# Mutational analysis of a minibinder against a DUF2845 protein

The binder covered a surface of the DUF2845 domain-containing protein from Zooshikella ganghwensis made up of a β-strand, a neighbouring helix and adjoining loops. In the starting design, a 90-residue minibinder, the first strand paired with that target strand, while the first helix lay against the target helix and loops.

Target sequence: MNKYLLSLVFLLLTQSYNAYSASTMMRCGSNLVKVQDDKSTIIQKCGAPITKEFIEREWHYKGDPEKLSKPLQYRLKKGLKLYYTVEQWTYGKPGSFYKHLIFNDNGILQEINTGKRY

Starting binder sequence: MLRLEFDFDDDDDFDFDEIRELVKEIANLANPDSRARMIYARDRDDGDGDGNRESKSTLEFSDGRVQSFTARRERDDDGRNRLTIRELPQ

Co-folded model of the target and the binder:
């Protein structure tokens, strides 16, 4: 793409990245943390979470099943279940929804989920 | 940490080669920017005759990460078969 078209796409993308999405960013006062930040950055910007816990999650394939190998399709039909463990931190304060931060095994933020109201 | 579970009938036999291919395919689906290949595999037959079997394997991803896992076939006291695949800590 030429340089003018790339500039227009960049401007549109920057509007998308303002704090509209709770799934990619979390506000902590005047600070923001985002997916791909590490634990130390989040502590520095947001302080300690209310809780830290390990939770187990079921993995679900979300693409076209026909693109999976036939053996995998067969085993999923027969009840193969996939689970993985993540670390979850919870943030919140009175009057706001809880936020749940999901970390991978390397301590990198993968998800920000909104929970129940505090 | 990855964990897979599959309960199955006595006559549905898992080949550990099949299991390793499934784990590799799942790893590639979960890591679309990096491809996994099997760099180590060792199977251990049941030495006690109780029907339990174990396999250890290591995947290497194209970004240089390695991940090991075990696969165990176990029969519990009430006769159910379970295949469990667990990621080993690094």
């Amino acid at each position: 793409m030429n340089k003018y078209l790339l500039s227009l796409v960049f401007l549109l993308l920057t509007q998308s990245y303002n704090a509209y999405s709770a799934s990619t960013m979390m506000r902590c006062g005047s600070n923001l943390v985002k997916v791909q930040d590490d634990k130390s950055t989040i502590i520095q910007k947001c302080g300690a979470p209310i809780t830290k816990e390990f939770i187990e999650r079921e993995w679900h394939y979300k693409g076209d099943p026909e693109k999976l190998s036939k053996p995998l399709q067969y085993r999923l039909k027969k009840g193969l279940k996939l689970y993985y463990t993540v670390e979850q931190w919870t943030y919140g304060k009175p009057g706001s929804f809880y936020k749940h931060l999901i970390f991978n095994d390397n301590g990198i933020l993968q998800e920000i989920n909104t929970g129940k109201r505090y | 940490m990855l964990r897979l579970e599959f309960d199955f009938d006595d006559d549905d036999d898992f080949d550990f080669d099949e299991i390793r291919e499934l784990v590799k395919e799942i790893a590639n689906l979960a890591n679309p920017d990096s491809r996994a290949r099997m760099i180590y595999a060792r199977d251990r037959d049941d030495g006690d005759g109780d029907g339990n079997r174990e396999s250890k394997s290591t995947l290497e991803f194209s970004d240089g990460r390695v991940q090991s896992f075990t696969a165990r076939r176990e029969r519990d006291d009430d006769g159910r078969n379970r295949l469990t695949i667990r990621e080993l800590p690094q």

All structures and binding effects described here were computed, not measured. At each step, a script mutated the parent, meaning the best binder so far. Mutations were carried forward only where stated.

## Leu2→Ile and Glu5→Ala

Binder Leu2 grazed target Tyr83, while Glu5 lay against that ring and formed a backbone hydrogen bond with target Lys81. Predicted binding was essentially unchanged. The pose shifted: Ile2 met target Tyr84 and binder Phe6 reached target Leu82, but backbone bonds to target Lys81, Tyr83 and Thr85 disappeared. New nonpolar contacts may have offset the poorer strand pairing.

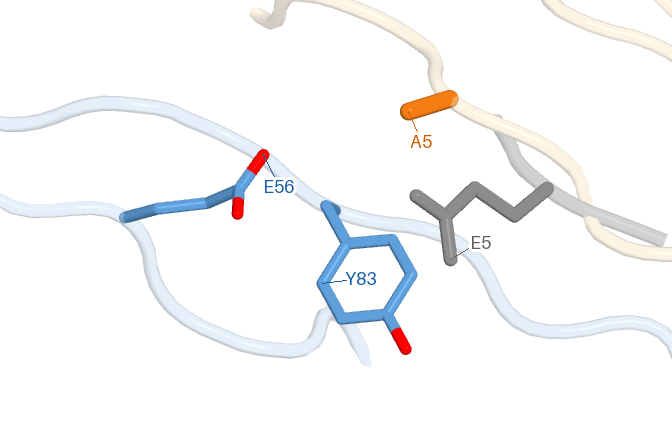
Glu5→Ala, with the old binder laid onto the new pose, the old side chain gray, the new one orange, and target Glu56 and Tyr83 blue. Only one of the repeated predictions is pictured each time, with dashes for its possible hydrogen bonds; only those that persist from model to model count as bonds in the text.

## Met1→Gly and Ile26→Val

Binder Met1 shared a backbone hydrogen bond with target Thr85, and Ile26, in the first helix, rested on target Leu72 and Leu82. Computed binding went up, and both mutations were kept. Those contacts persisted, while the backbones of binder Gly1 and Asp12 gained hydrogen bonds to target Asp105 and Arg75, respectively. A more flexible terminus or a smaller helix side chain may have eased the fit.

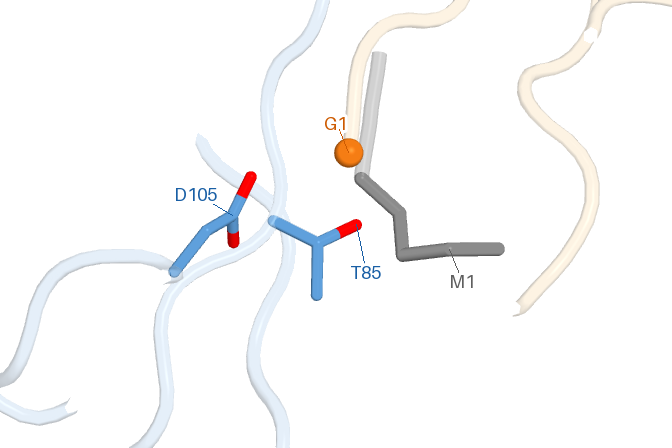
Met1→Gly with target Thr85 and Asp105.

## Glu5→Ile, Phe14→Thr and Leu22→Phe

In the parent, Glu5 contacted target Lys81 and Tyr83, loop residue Phe14 brushed target Arg75, and helix residue Leu22 sat against target Pro71 and Leu72. The predicted effect was strongly negative, and the binder could not be placed reliably. A phenyl ring at position 22 may have crowded the target helix, although the other mutations could also have been responsible.

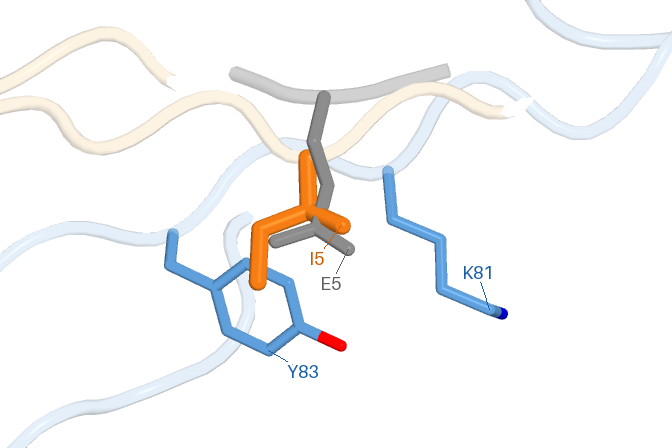
Glu5→Ile with target Lys81 and Tyr83.

## Glu5→Ala and Val26→Ile

This step shortened Glu5, beside target Lys81 and Tyr83, and restored isoleucine in place of Val26, which touched target Leu72 and Leu82. Predicted binding was reduced. Both positions kept their partners, but binder Phe6 lost target Arg75 and binder Asp12 lost target Tyr74. Since Ala5 had appeared in a neutral variant, the extra bulk at position 26 was the likelier cause, though it was not tested alone.

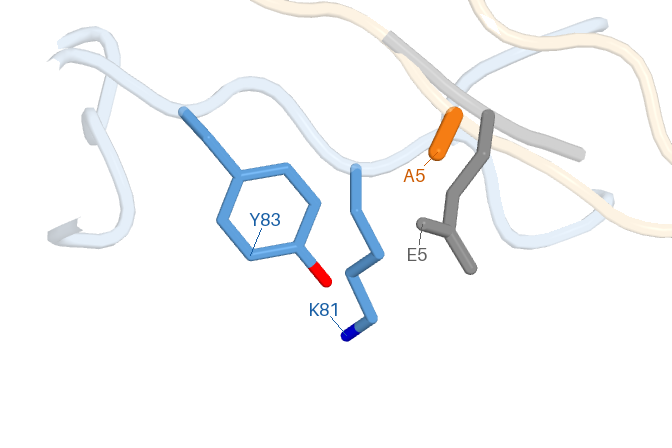
Glu5→Ala with target Lys81 and Tyr83.

## Leu22→Ile, Ala30→Met and Lys56→Asp

Binder Leu22 touched target Pro71 and Leu72, whereas Ala30, in the same helix, and Lys56, in the third strand, had no lasting contact. By the model, the variant was more likely to bind, and it became the parent. Ile22 added target Arg75, Met30 reached target Trp59 and Tyr84, and Asp56 stayed off the interface. Methionine's long, flexible side chain plausibly covered aromatic surface beyond alanine's reach, but its contribution was not isolated.

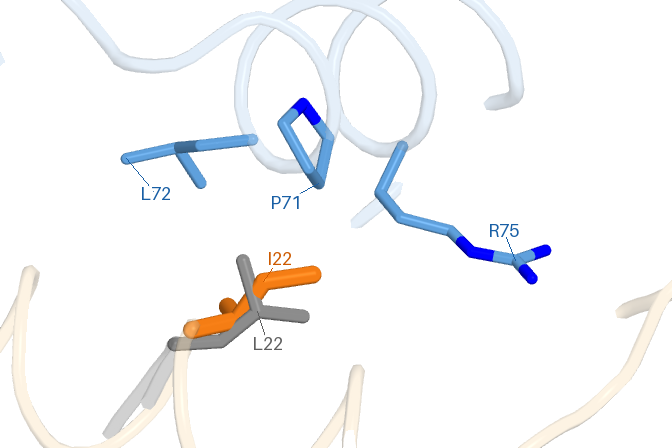
Leu22→Ile with target Pro71, Leu72 and Arg75.

## Gly1→Arg and Arg3→Tyr

Binder Gly1 bonded to target Thr85 through its backbone. Arg3, in the first strand, formed a salt bridge with target Glu56 and both paired with and leaned on target Tyr83. Computed binding stayed about level. The salt bridge was lost but the other contacts survived, suggesting that strand pairing mattered more here than the charge pair.

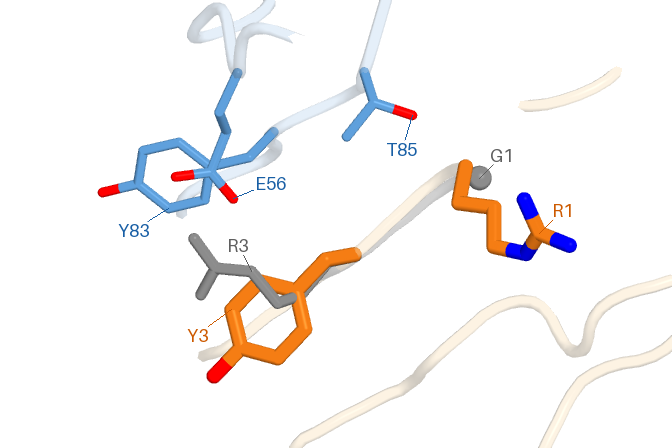
Arg3→Tyr and Gly1→Arg with target Glu56, Tyr83 and Thr85.

## Arg3→Phe, Asp12→Tyr and Val26→Tyr

Binder Arg3 engaged target Glu56 and Tyr83, loop residue Asp12 bonded to target Tyr74 and Arg75, and Val26 lay on target Leu72 and Leu82. Predicted binding fell sharply, leaving no dependable pose. An aromatic residue had been tolerated at position 3, so crowding at position 26 or loss of the Asp12 salt bridge seemed more probable causes.

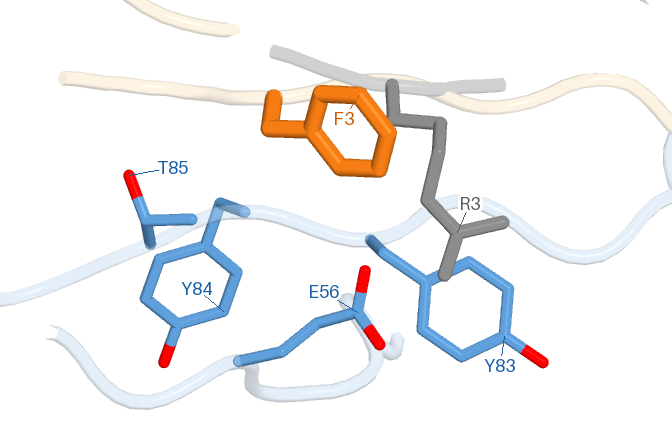
Arg3→Phe with target Glu56, Tyr83, Tyr84 and Thr85.

## Glu5→Gln and Ile19→Leu

Binder Glu5 paired with target Lys81 and touched target Tyr83; Ile19, in the first helix, had no regular partner. The predicted effect was neutral. Gln5 kept the backbone bond but left the ring, and binder Asp12 lost its hydrogen bond to target Tyr74. Position 5 appeared to contribute mainly through its backbone.

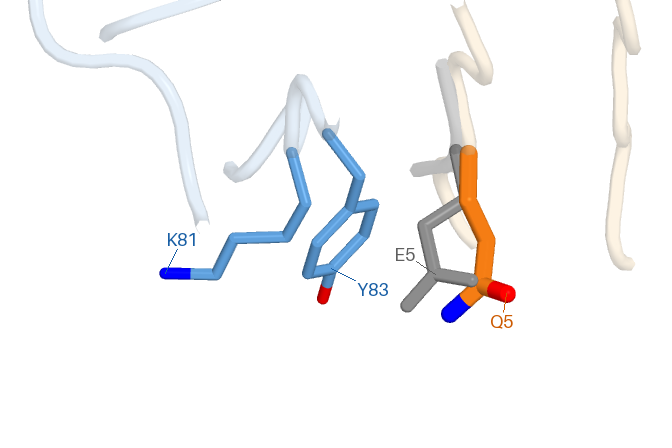
Glu5→Gln with target Lys81 and Tyr83.

## Asp12→Glu and Arg82→Glu

Binder Asp12 hydrogen-bonded to and rested against target Tyr74 while forming a salt bridge with target Arg75. Binder Arg82, in the fifth strand, lay outside the interface. Predicted binding improved, and both mutations were carried forward.

Glu12 retained only the salt bridge, and Glu82 made no contact. Binder Phe8 now met target Arg75, which binder Glu18 and Ile22 released, and binder Asp9 paired with target Lys78. The longer acid may have repositioned the loop, or the added negative charge may have suited this basic surface.

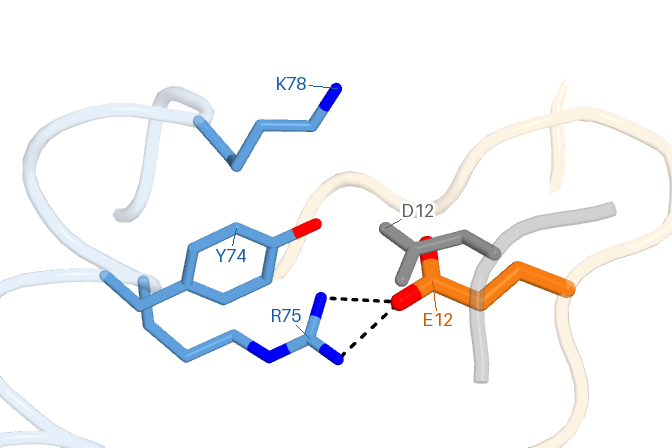
Asp12→Glu with target Tyr74, Arg75 and Lys78.

## Gly49→Asp and Glu87→Gln

Neither Gly49, in a binder loop, nor Glu87, in the fifth strand, contacted the target consistently. Computed binding hardly moved. The replacements also stayed off the interface, which probably explained their lack of effect.

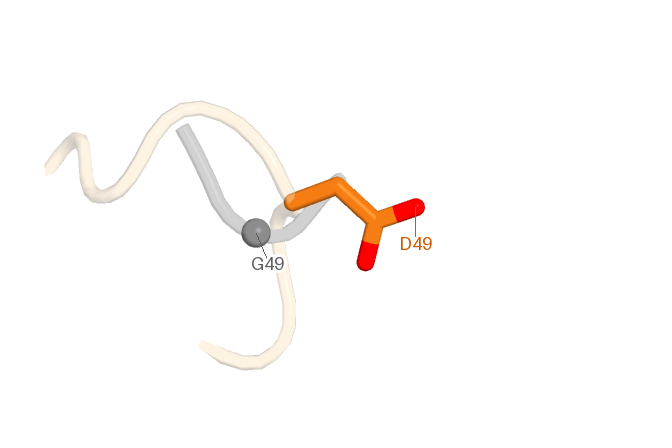
Gly49→Asp, with no target residue close enough to draw.

## Val23→Ile, Gln67→Met and Asp77→Pro

Binder Val23 (first helix), Gln67 (fourth strand) and Asp77 (a loop) all lacked stable target contacts. By the model, the variant was about as likely to bind as the parent. None of the new residues engaged the target, and the fold apparently accommodated them.

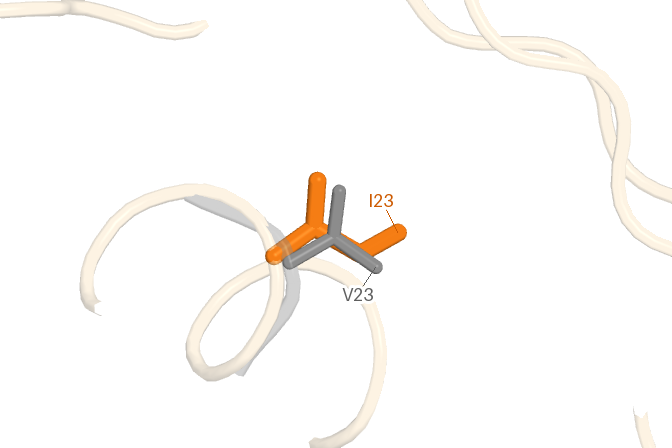
Val23→Ile, with no target residue near enough to show.

## Leu2→Gly, Glu18→Leu and Glu25→Arg

Binder Leu2 and Glu18 only skimmed target Tyr83 and Pro71, respectively. Glu25, in the first helix, hydrogen-bonded to the backbone and side chain of target Ser69 and lay against target Leu72. Computed binding dropped steeply, and no trustworthy pose emerged. Arginine cannot accept hydrogen bonds as a carboxylate does, which may have broken this anchor; glycine could also have loosened the first strand.

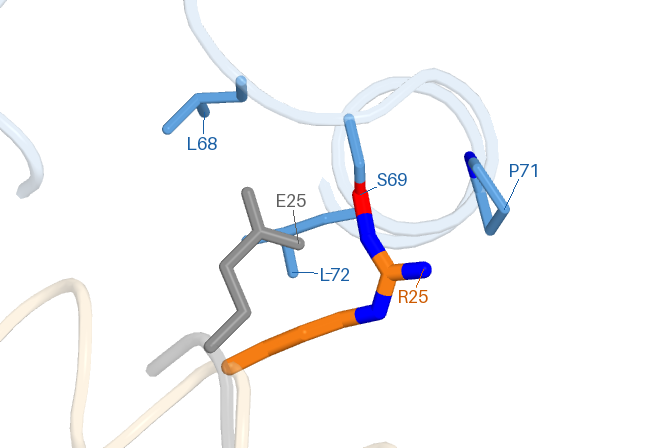
Glu25→Arg with target Leu68, Ser69, Pro71 and Leu72.

## Asp7→Thr and Glu21→Gly

Asp7, in the binder's first strand, lightly touched target Arg75 and Lys78, while helix residue Glu21 had no persistent contact. The predicted effect was negative. Thr7 only grazed target Lys78, which lost its salt bridge with binder Asp9, and target Arg75 exchanged binder Phe8 for Glu18 and Ile22. Removing two acids may have weakened attraction to the basic patch, or glycine may have destabilized the helix.

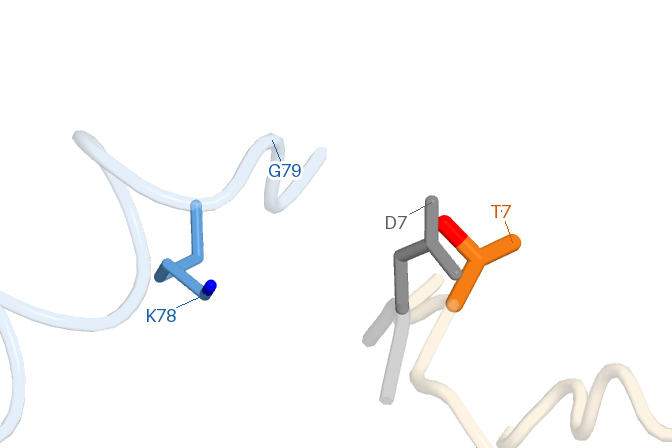
Asp7→Thr with target Lys78 and Gly79.

## Leu4→Tyr, Glu12→Arg and Glu25→Leu

Binder strand residue Leu4 nestled against target Leu80 and Leu82, Glu12 paired with target Arg75, and Glu25 bonded to target Ser69. The model found the variant far less likely to bind and gave no reliable placement. Each mutation was a plausible cause: a bulky ring among leucines, a positive charge facing arginine, and a nonpolar group replacing a hydrogen-bond acceptor.

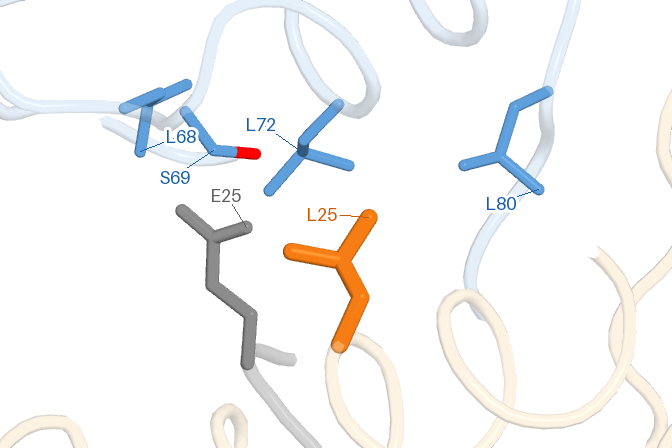
Glu25→Leu, with the variant laid onto the parent's pose, beside target Leu68, Ser69, Leu72 and Leu80.

## Leu2→Pro, Glu5→Arg and Asp7→Lys

Along the binder's first strand, Leu2 brushed target Tyr83, Glu5 paired with target Lys81, and Asp7 skimmed target Arg75 and Lys78. Predicted binding was greatly reduced. The strand slipped by two residues: Arg5 bonded to target Glu56 and Tyr83, Lys7 paired with target Lys81, and Gly1 lost target Thr85. Proline, which suits strands poorly, or the two charge reversals may have disfavored the original register.

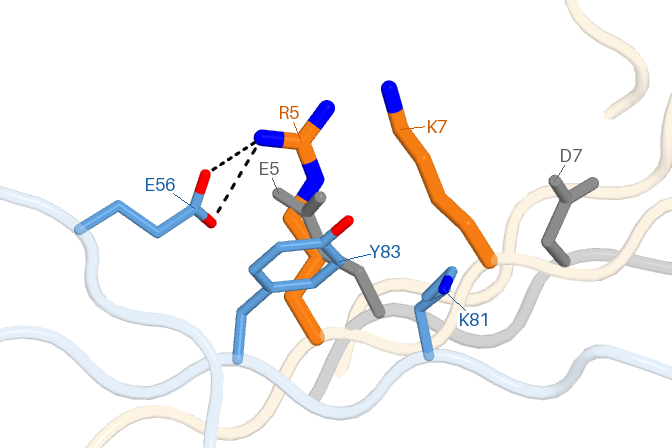
Glu5→Arg and Asp7→Lys, with the old binder laid onto the new pose, beside target Glu56, Lys81 and Tyr83.

## Val23→Ile, Met30→Ala and Asp76→Leu

Binder Met30 rested on target Trp59, whereas Val23 and the fourth-strand residue Asp76 had no lasting contacts. The predicted effect was large and negative. None of the replacements engaged the target, and among other shifts, binder Leu29 lost target Leu68. Because Ile23 had been tolerated earlier, losing the methionine contact was a likely cause, although Leu76 could have contributed.

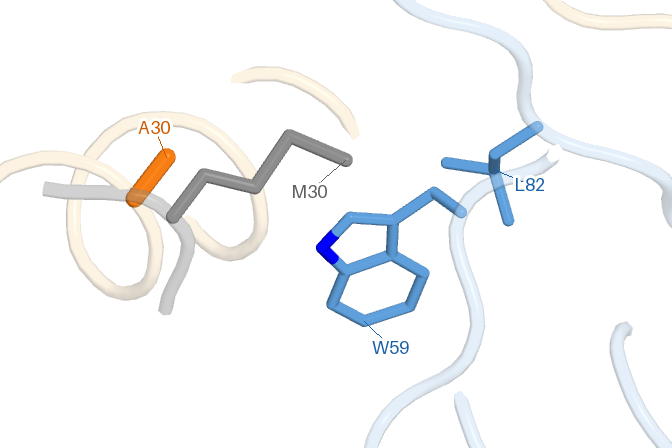
Met30→Ala with target Trp59 and Leu82.

## Glu5→Trp and Met30→Gln

In the parent, Glu5 adjoined target Lys81 and Tyr83, and Met30 covered target Trp59. Computed binding went down markedly. Both new residues kept these partners, but binder Val26 lost target Leu72 and Leu82, and binder Leu29 lost target Leu68. Polar glutamine may have unseated this hydrophobic stretch of helix, though the bulk of tryptophan could not be excluded.

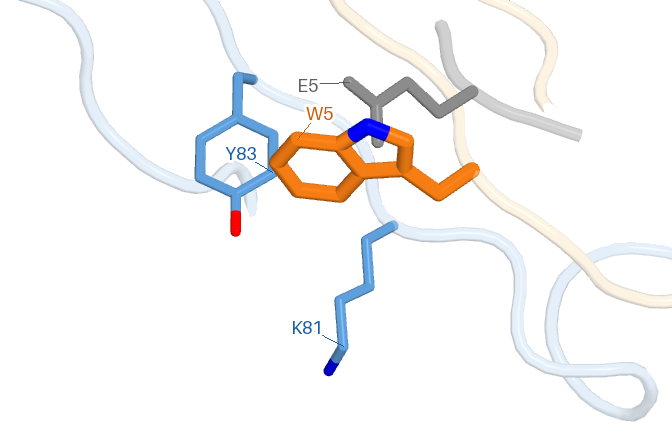
Glu5→Trp with target Lys81 and Tyr83.

## Phe6→Gln and Glu18→Asp

Phe6, in the binder's first strand, lay against target Arg75 and Leu80, and Glu18 grazed target Pro71. Predicted binding declined. Gln6 hydrogen-bonded to target Arg75 and Lys78 and still touched target Leu80, while Asp18 had no regular partner. Binder Phe8 and Asp9 lost their contacts with the basic pair. The new hydrogen bonds apparently did not make up for these losses and the missing ring.

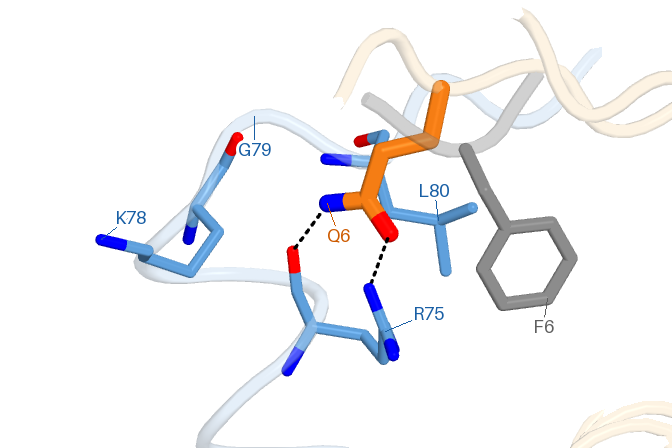
Phe6→Gln with target Arg75, Lys78, Gly79 and Leu80.

## The final design and the target's preferences

The best design carried Met1→Gly, Asp12→Glu, Leu22→Ile, Ile26→Val, Ala30→Met, Lys56→Asp and Arg82→Glu. Its predicted binding was far better than that of the starting design, and its interface was modelled with confidence.

Final binder sequence: GLRLEFDFDDDEDFDFDEIREIVKEVANLMNPDSRARMIYARDRDDGDGDGNRESDSTLEFSDGRVQSFTARRERDDDGRNELTIRELPQ

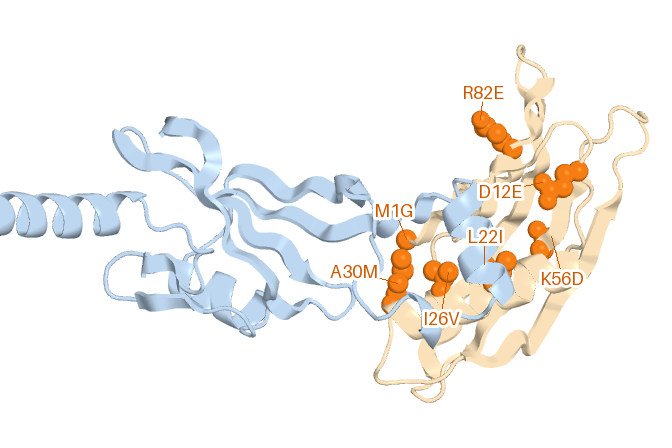
The final complex, with the target pale blue, the binder pale orange and side chains that differ from the start as orange spheres.

The predictions favored a binder strand whose positions 1, 3 and 5 paired through the backbone with target Thr85, Tyr83 and Lys81, with some freedom in their side chains. Beside them, nonpolar Leu4 and Phe6 covered target Leu80, with Leu4 also reaching target Leu82. The basic patch favored acidic and aromatic partners: binder Glu12 and Phe8 at target Arg75, and binder Asp9 at target Lys78.

On the binder helix, the favored arrangement combined a hydrogen-bond acceptor, Glu25, at target Ser69 with an aliphatic face. Ile22 met target Pro71, compact Val26 fitted against target Leu72 and Leu82, Leu29 covered target Trp59, Tyr61 and Leu68, and the long Met30 reached target Trp59.

Because mutations always came in groups, single-position preferences remain inferences. Within that limit, the predictions argued against aromatic residues at binder positions 4, 22 and 26, glycine or proline at 2, a polar residue at 6, positive charge at 7, 12 or 25, and a short or polar side chain at 30.